Nanobody mutants against a DUF2237 domain-containing protein

The nanobody (VHH) covered a surface of the DUF2237 domain-containing protein that was built mostly from loops, with contributions from helices and strands. Aromatic and aliphatic side chains lay there among polar and charged ones.

Target sequence: MAERNVLGGELEQCGTSPMTGFYRDGCCTSGPEDLGSHTICAVVTSEFLEHQRGIGNDLATPMPEYGFPGLVPGDRWCVTALNWARAHRDGAAAHVVLAATNEAVLRVVPLEALRQHAVDVPPDLSSLT

Starting nanobody: AVQLQASGGGFVQPGGSLRLSCAASGFTSNVIPDGWFRQAPGKEREFVSYIDGLGDETYYADSVKGRFTISRDNSKNTVYLQMNSLRAEDTATYYCAKILNDQGLSRSEEYVYWGQGTQVTVSS

Modelled complex:
Amino acid sequence: MAERNVLGGELEQCGTSPMTGFYRDGCCTSGPEDLGSHTICAVVTSEFLEHQRGIGNDLATPMPEYGFPGLVPGDRWCVTALNWARAHRDGAAAHVVLAATNEAVLRVVPLEALRQHAVDVPPDLSSLT
Amino acid sequence: AVQLQASGGGFVQPGGSLRLSCAASGFTSNVIPDGWFRQAPGKEREFVSYIDGLGDETYYADSVKGRFTISRDNSKNTVYLQMNSLRAEDTATYYCAKILNDQGLSRSEEYVYWGQGTQVTVSS
Repeated sequence: MAERNVLGGELEQCGTSPMTGFYRDGCCTSGPEDLGSHTICAVVTSEFLEHQRGIGNDLATPMPEYGFPGLVPGDRWCVTALNWARAHRDGAAAHVVLAATNEAVLRVVPLEALRQHAVDVPPDLSSLT
Repeated sequence: AVQLQASGGGFVQPGGSLRLSCAASGFTSNVIPDGWFRQAPGKEREFVSYIDGLGDETYYADSVKGRFTISRDNSKNTVYLQMNSLRAEDTATYYCAKILNDQGLSRSEEYVYWGQGTQVTVSS
């Protein structure tokens, strides 16, 4: 079963409203067919959304004919590791939900970078099993 | 509506090369293609390649990695697919497309605009 989060626990759901995840299951699960590695559960900000629009990843514009309502600041979304890292380098990183972020991201993004933007401060890391 | 125009297909011997190009036609200047798919007769459409809006990140299906190179020229709103070392199994109709966002870049149902295909035939 379950993939692990970057804290060593079972990967938690990222969000379902809007429904996110490469597999459309609300989780930042990843597999061989997920070439972009949609492993970071981001809480998007206006700065992140504008950054992503500028690189061709328009997450904000509603596309109701495709069932995509557009993201607003505060929405959760499974983003690719490299796009998040690019935003981080440019000073526009989204917040991160560590418990919902897949440990596979650590081959690309160091945990220290993710922790700088974490919004889920676990009260005790030992309980994340 | 927006129509993507793929071109550059043709007949080529195994080991040969072709360069496909794709540009938008019509009135929308903000529709820049970013993906290539192909479909052989009797098979499902399969992902070939994707390039992000800046041209910095590229992705390839395993079957074409090392032989195909995707690129873009944003001044011309055009995406290219350089196909080298072509093999008989590369024979297909090649389609370019524009993705809604990068949520499922290898899944054809995430693409909102499609080109008419260009035929690539690799035969001795």

All structures and effects on binding were computed, not measured. Residues are numbered sequentially along each chain, without an antibody numbering scheme. Each mutant was built on, and compared with, the best design so far, called the current lead.

Mutant 1. Glu57Ile + Leu100Pro greatly increased predicted affinity and became the current lead. The starting nanobody had no reliably modelled position on the target. Now Ile57 in CDR2 lay against target Leu82 and Arg86, while Pro100 in CDR3 touched target Met63 and formed a backbone-to-backbone hydrogen bond with target Asp58. Isoleucine plausibly suited the nonpolar parts of its neighbours, and proline may have stiffened the loop, but their contributions could not be separated.

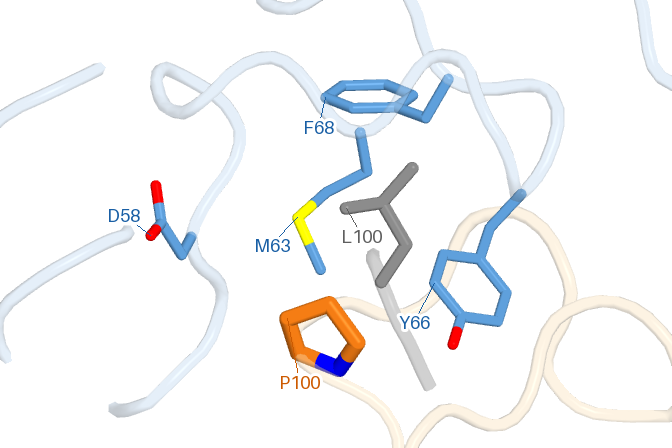
Leu100Pro beside target Asp58, Met63, Tyr66 and Phe68, with the old side chain in gray, the new in orange and target residues in blue. Only one of the repeated predictions is pictured each time, with dashes for its possible hydrogen bonds; the discussion ignores those that don't recur across predictions.

Mutant 2. Asp56Glu + Arg107Val scored far below the current lead. In CDR2, Asp56 had formed a salt bridge with target Arg86, whereas Glu56 kept the charge but found no lasting partner. In CDR3, Arg107 had rested on target Phe22 and hydrogen-bonded to its backbone. Valine cannot make that side-chain bond, and the nanobody sat differently, with Val107 bonded backbone to backbone with target Glu65.

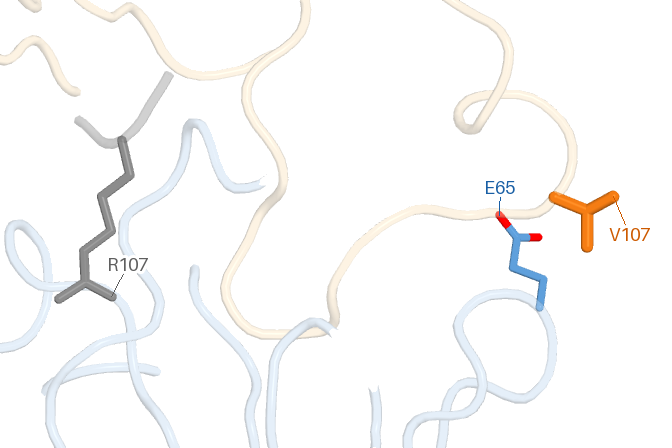
Arg107Val near target Glu65, with the old binder overlaid on the new pose.

Mutant 3. With Asp102Glu + Leu105Ile, computed binding went down. The side chain of Asp102 in CDR3 had hydrogen-bonded to target Asn57, Thr80 and Asn83. Glutamate lost the side-chain bond to Asn57, and binder Asn101 and Gln103 came away from target Leu59, suggesting that the extra methylene disturbed a close fit. Binder residue 105 only grazed target Leu35 and Gly36 in either form. A new bond from binder Ser106 to the backbone of target Glu33 did not compensate.

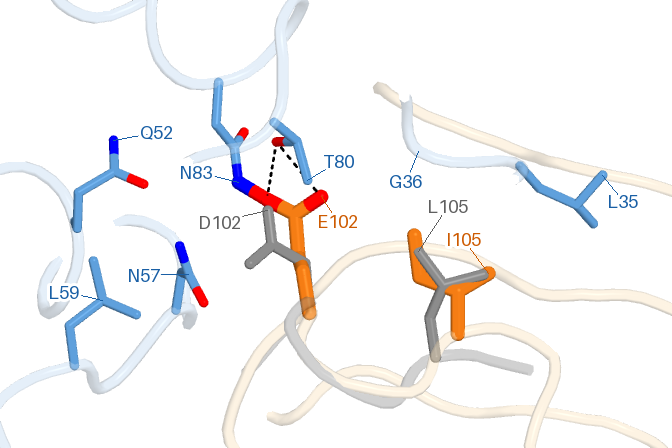
Asp102Glu + Leu105Ile among target Leu35, Gly36, Asn57, Leu59, Thr80 and Asn83.

Mutant 4. Pro100His + Gln103Val was predicted to destabilize the complex severely, and the nanobody could no longer be placed with confidence. Gln103 in CDR3 had nestled against target Leu59, Phe68 and Trp77, hydrogen-bonding to Trp77 and, through its backbone, to target His38. Short, nonpolar valine probably could not match that reach, though histidine in place of the proline beside target Met63 may also have contributed.

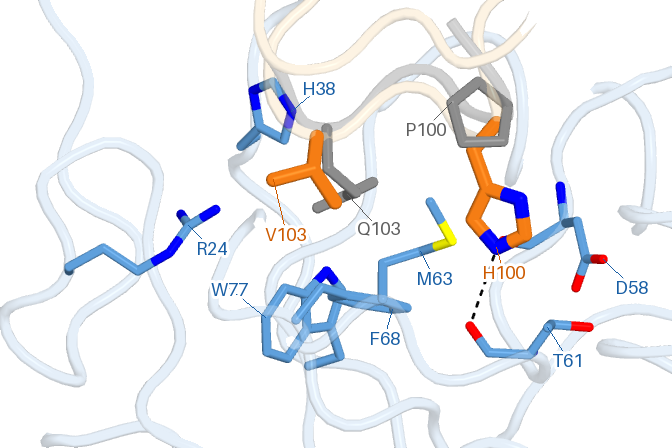
Pro100His + Gln103Val with target His38, Asp58, Met63, Phe68 and Trp77.

Mutant 5. The modelled interaction got much weaker with Asp52Gln + Asn101Pro, leaving no dependable structure of the complex. Glutamine removed the charge with which Asp52 in CDR2 had paired with target Arg86. Asn101 had lain along target Asn57, Asp58 and Leu59 and hydrogen-bonded to the Asp58 backbone. Proline has no hydrogen-bond donor and restricts the main chain, so either mutation could have been costly.

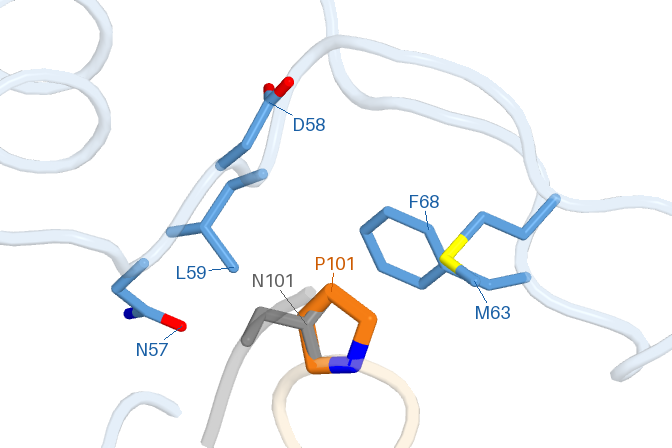
Asn101Pro next to target Asn57, Asp58 and Leu59.

Mutant 6. Pro100Arg + Arg107Gln sharply decreased predicted affinity. The current lead had used Pro100 against target Asp58 and Met63, and Arg107 against target Phe22. One site received a long, charged side chain and the other lost one. The mutant's placement was too uncertain to show which mattered more.

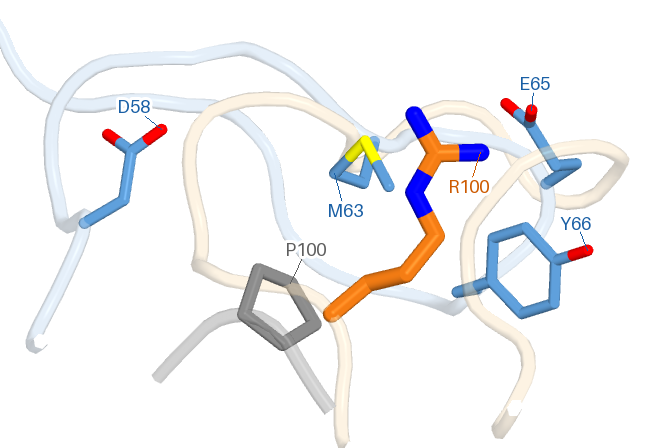
Pro100Arg overlaid on the earlier design's pose, near target Asp58, Met63, Glu65 and Tyr66.

Mutant 7. With Val31Lys + Val112Pro, computed binding went up, and this mutant became the current lead. Val31 in CDR1 had sat against target Gly56; Lys31 only brushed target Gly54 and Gly56, and binder Pro33 lost its contact with Gly56. In CDR3, Pro112 kept valine's contact with target Tyr66 but not with target Met63. These reduced contacts did not explain the gain. A stiffer CDR3 or a more water-friendly residue 31 were possible reasons.

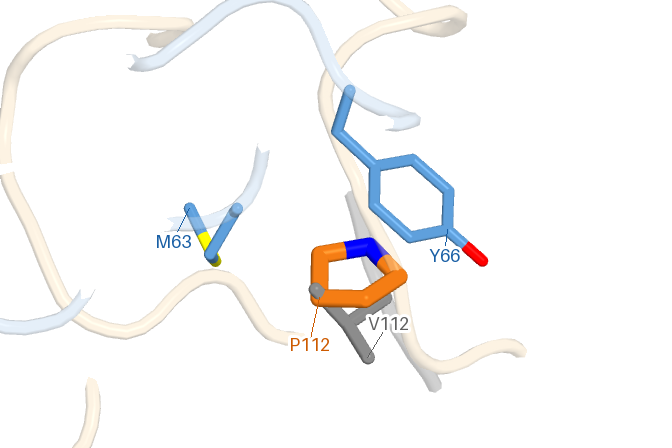
Val112Pro beside target Met63 and Tyr66.

Mutant 8. Tyr59Leu + Pro100Leu scored below the current lead. Tyr59 in CDR2 had covered target Leu35 and Gly36, and the smaller leucine reached only Leu35. Leu100 retained proline's backbone bond to target Asp58 and its contact with target Met63, while binder Leu105 gained a contact with target His38. The cost may have come from lost aromatic surface, a more flexible CDR3, or both.

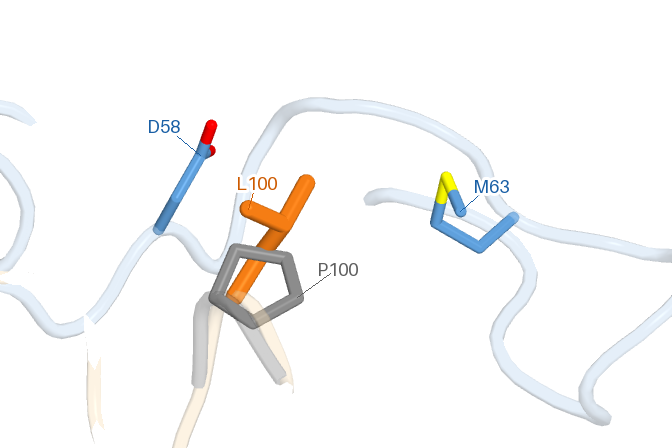
Pro100Leu with target Asp58 and Met63.

Mutant 9. Predicted affinity decreased steeply for Ile57Phe + Asp102Tyr, and no trustworthy binding mode emerged. Tyrosine put a large, neutral ring where aspartate had bonded to target Asn57, Thr80 and Asn83, probably crowding that polar site. Phenylalanine also added bulk where Ile57 had met target Leu82 and Arg86.

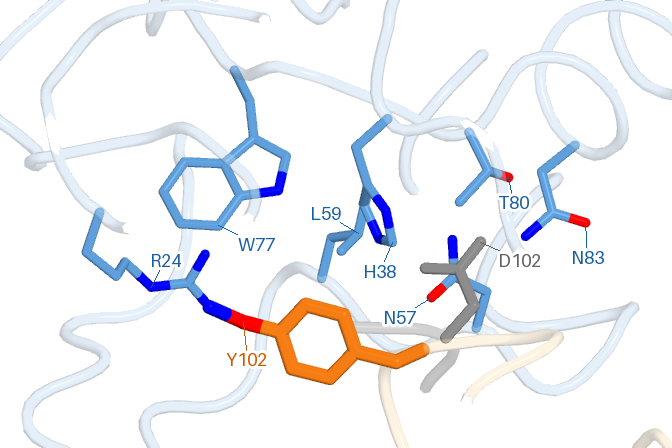
Asp102Tyr among target His38, Asn57, Trp77, Thr80 and Asn83.

Mutant 10. Pro100Asn + Asp102Phe made the modelled interaction far weaker, with the nanobody's position left uncertain. Phenylalanine could supply none of aspartate's side-chain hydrogen bonds to target Asn57, Thr80 and Asn83. Asparagine also replaced the rigid, nonpolar ring beside target Met63, so the loss could not be assigned to residue 102 alone.

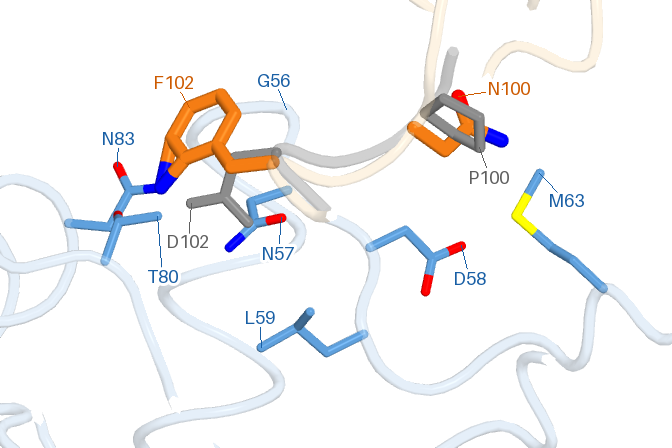
Pro100Asn + Asp102Phe near target Asn57, Asp58, Met63, Thr80 and Asn83.

Mutant 11. Asp102His + Arg107Lys scored far below the current lead. Lys107 reproduced arginine's contacts with target Phe22 and likewise sat near the positive charge of target Arg24. His102 kept a side-chain bond to target Asn83 but lost those to target Asn57 and Thr80, along with the backbone bond to target His38. Binder Asn101 also lost its bond to target Asp58. The contacts pointed to histidine as the likelier cause, although it was not tested alone.

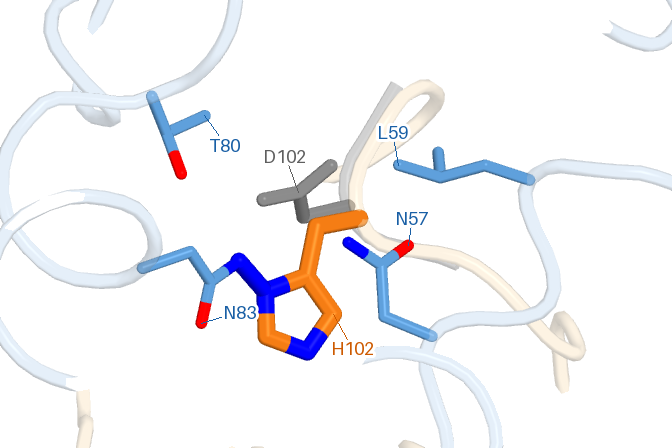
Asp102His with target Asn57, Leu59, Thr80 and Asn83.

Mutant 12. Asp56His + Arg107Gln was predicted to destabilize the complex. His56 made only glancing contact with target Arg86, where aspartate had formed a salt bridge. Gln107 stayed against target Phe22 but no longer bonded to its backbone. Removing a positive charge near target Arg24 might have eased repulsion, but the salt bridge between that arginine and binder Glu110 disappeared too.

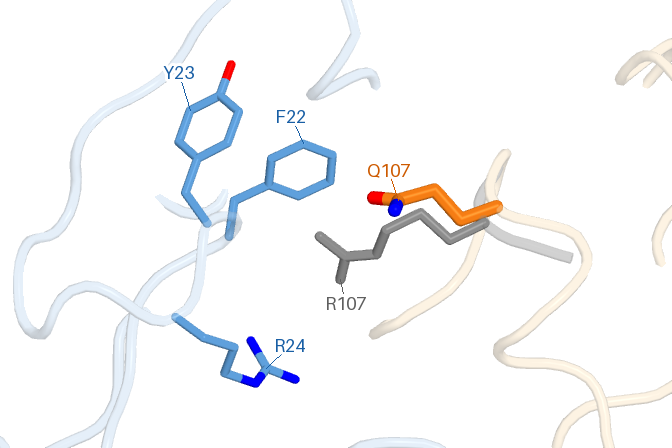
Arg107Gln beside target Phe22, Tyr23 and Arg24.

Mutant 13. Computed binding went down sharply with Gln103Phe + Arg107Tyr, and the complex could not be modelled reliably. Target Leu59, Phe68 and Trp77 gave binder residue 103 hydrophobic surroundings, but phenylalanine could not replace glutamine's hydrogen bond to Trp77. Tyrosine also removed the guanidinium group from the residue bonded to target Phe22. Both sites may have needed a flexible side chain with a polar tip.

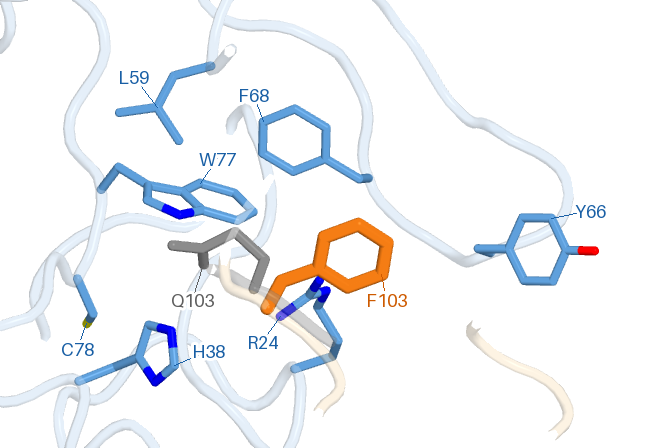
Gln103Phe among target His38, Leu59, Phe68 and Trp77.

Mutant 14. Ser106Asn + Glu109Leu greatly decreased predicted affinity. Both original CDR3 residues had been marginal, Ser106 skimming target Glu33 and Leu35, and Glu109 target Tyr66. Asn106 gained a bond to the Glu33 backbone and closer contact with Leu35, while Leu109 had no consistent partner. The damage seemed indirect: binder Gln103 left target Leu59, binder Pro112 left target Tyr66, and binder Glu110 lost its salt bridge to target Arg24.

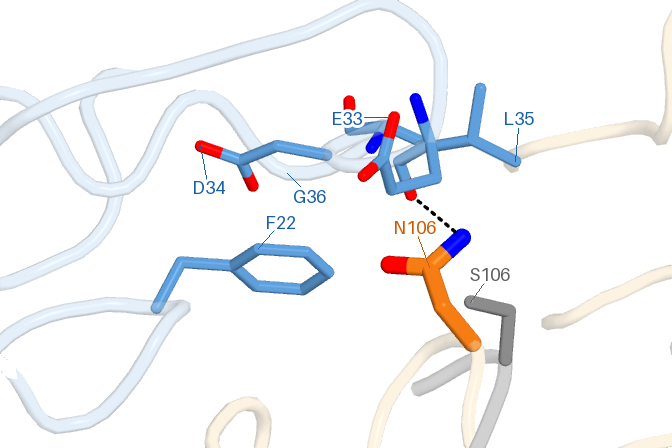
Ser106Asn near target Glu33, Asp34, Leu35 and Gly36.

Mutant 15. For Lys31His + Arg107Tyr, the modelled interaction got much weaker and no convincing placement remained. Lys31 had made only faint contact with target Gly54 and Gly56, whereas Arg107 had both lain against and hydrogen-bonded to target Phe22. That made tyrosine the stronger suspect, consistent with mutant 13, though neither mutant isolated it.

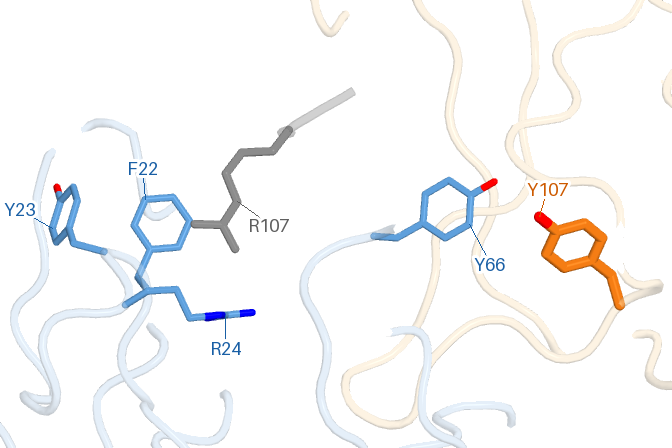
Arg107Tyr overlaid on the earlier design's pose, with target Phe22, Tyr23, Arg24 and Tyr66.

Mutant 16. Asn101Leu + Glu110Met was predicted to destabilize the complex strongly. Neutral Met110 lost the salt bridge to target Arg24. Leu101 left target Asn57, Asp58 and Leu59 to touch target Leu35 and form a backbone bond to target His38. The nanobody shifted, and binder Asp102 traded its His38 bond for contacts with target Leu59, Trp77 and Val79. Binder Pro100 lost its bond to target Asp58, and binder Tyr59 left target Gly36. The two polar side chains may have helped hold CDR3 in register.

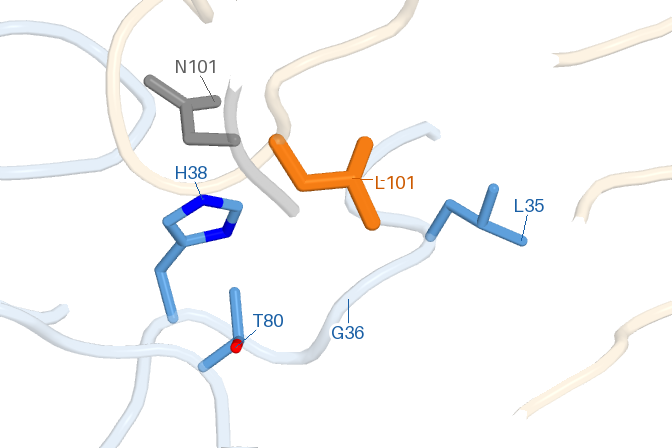
Asn101Leu near target Leu35, Gly36, His38 and Thr80, with the old binder overlaid on the new pose.

The best design overall was mutant 7, carrying Val31Lys + Glu57Ile + Leu100Pro + Val112Pro. Its interface was confidently modelled, and its predicted affinity was far above that of the start.

Final nanobody: AVQLQASGGGFVQPGGSLRLSCAASGFTSNKIPDGWFRQAPGKEREFVSYIDGLGDITYYADSVKGRFTISRDNSKNTVYLQMNSLRAEDTATYYCAKIPNDQGLSRSEEYPYWGQGTQVTVSS

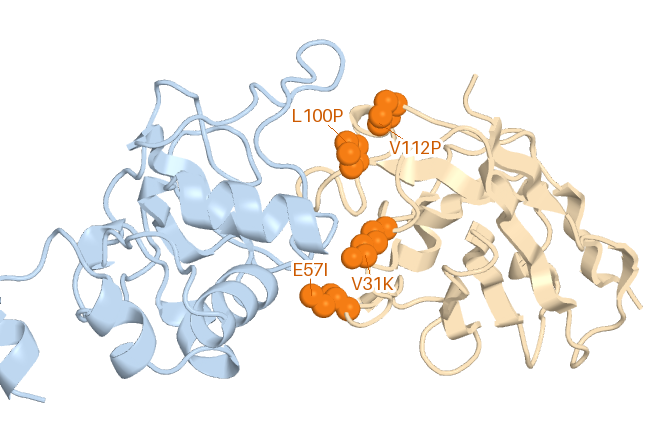
The final complex, with the target in pale blue, the binder in pale orange and side chains that differ from the start as orange spheres.

The predictions favored an interface centred on binder residues 100 to 103. These were a proline beside target Asp58 and Met63, an asparagine bonded to the Asp58 backbone, a short aspartate among target Asn57, Thr80 and Asn83, and a glutamine reaching target Trp77. Further along CDR3, they favored Arg107 at target Phe22, an acidic residue 110 opposite target Arg24, and Pro112 against target Tyr66. In CDR2, acidic Asp52 and Asp56 paired with target Arg86, while aliphatic Leu54 and Ile57 covered target Ile55 and Leu82, respectively. The binder's aromatic Tyr59 and framework Phe47 lay against target Leu35.

The predictions disfavored mutants that enlarged binder residue 102, replaced Pro100 or Arg107, made residue 101 or 103 nonpolar, or disturbed the salt bridges to the two target arginines. Even changes at the lightly engaged binder residues 106 and 109 were costly together. Because the mutations came in pairs, each single-position preference remained an inference.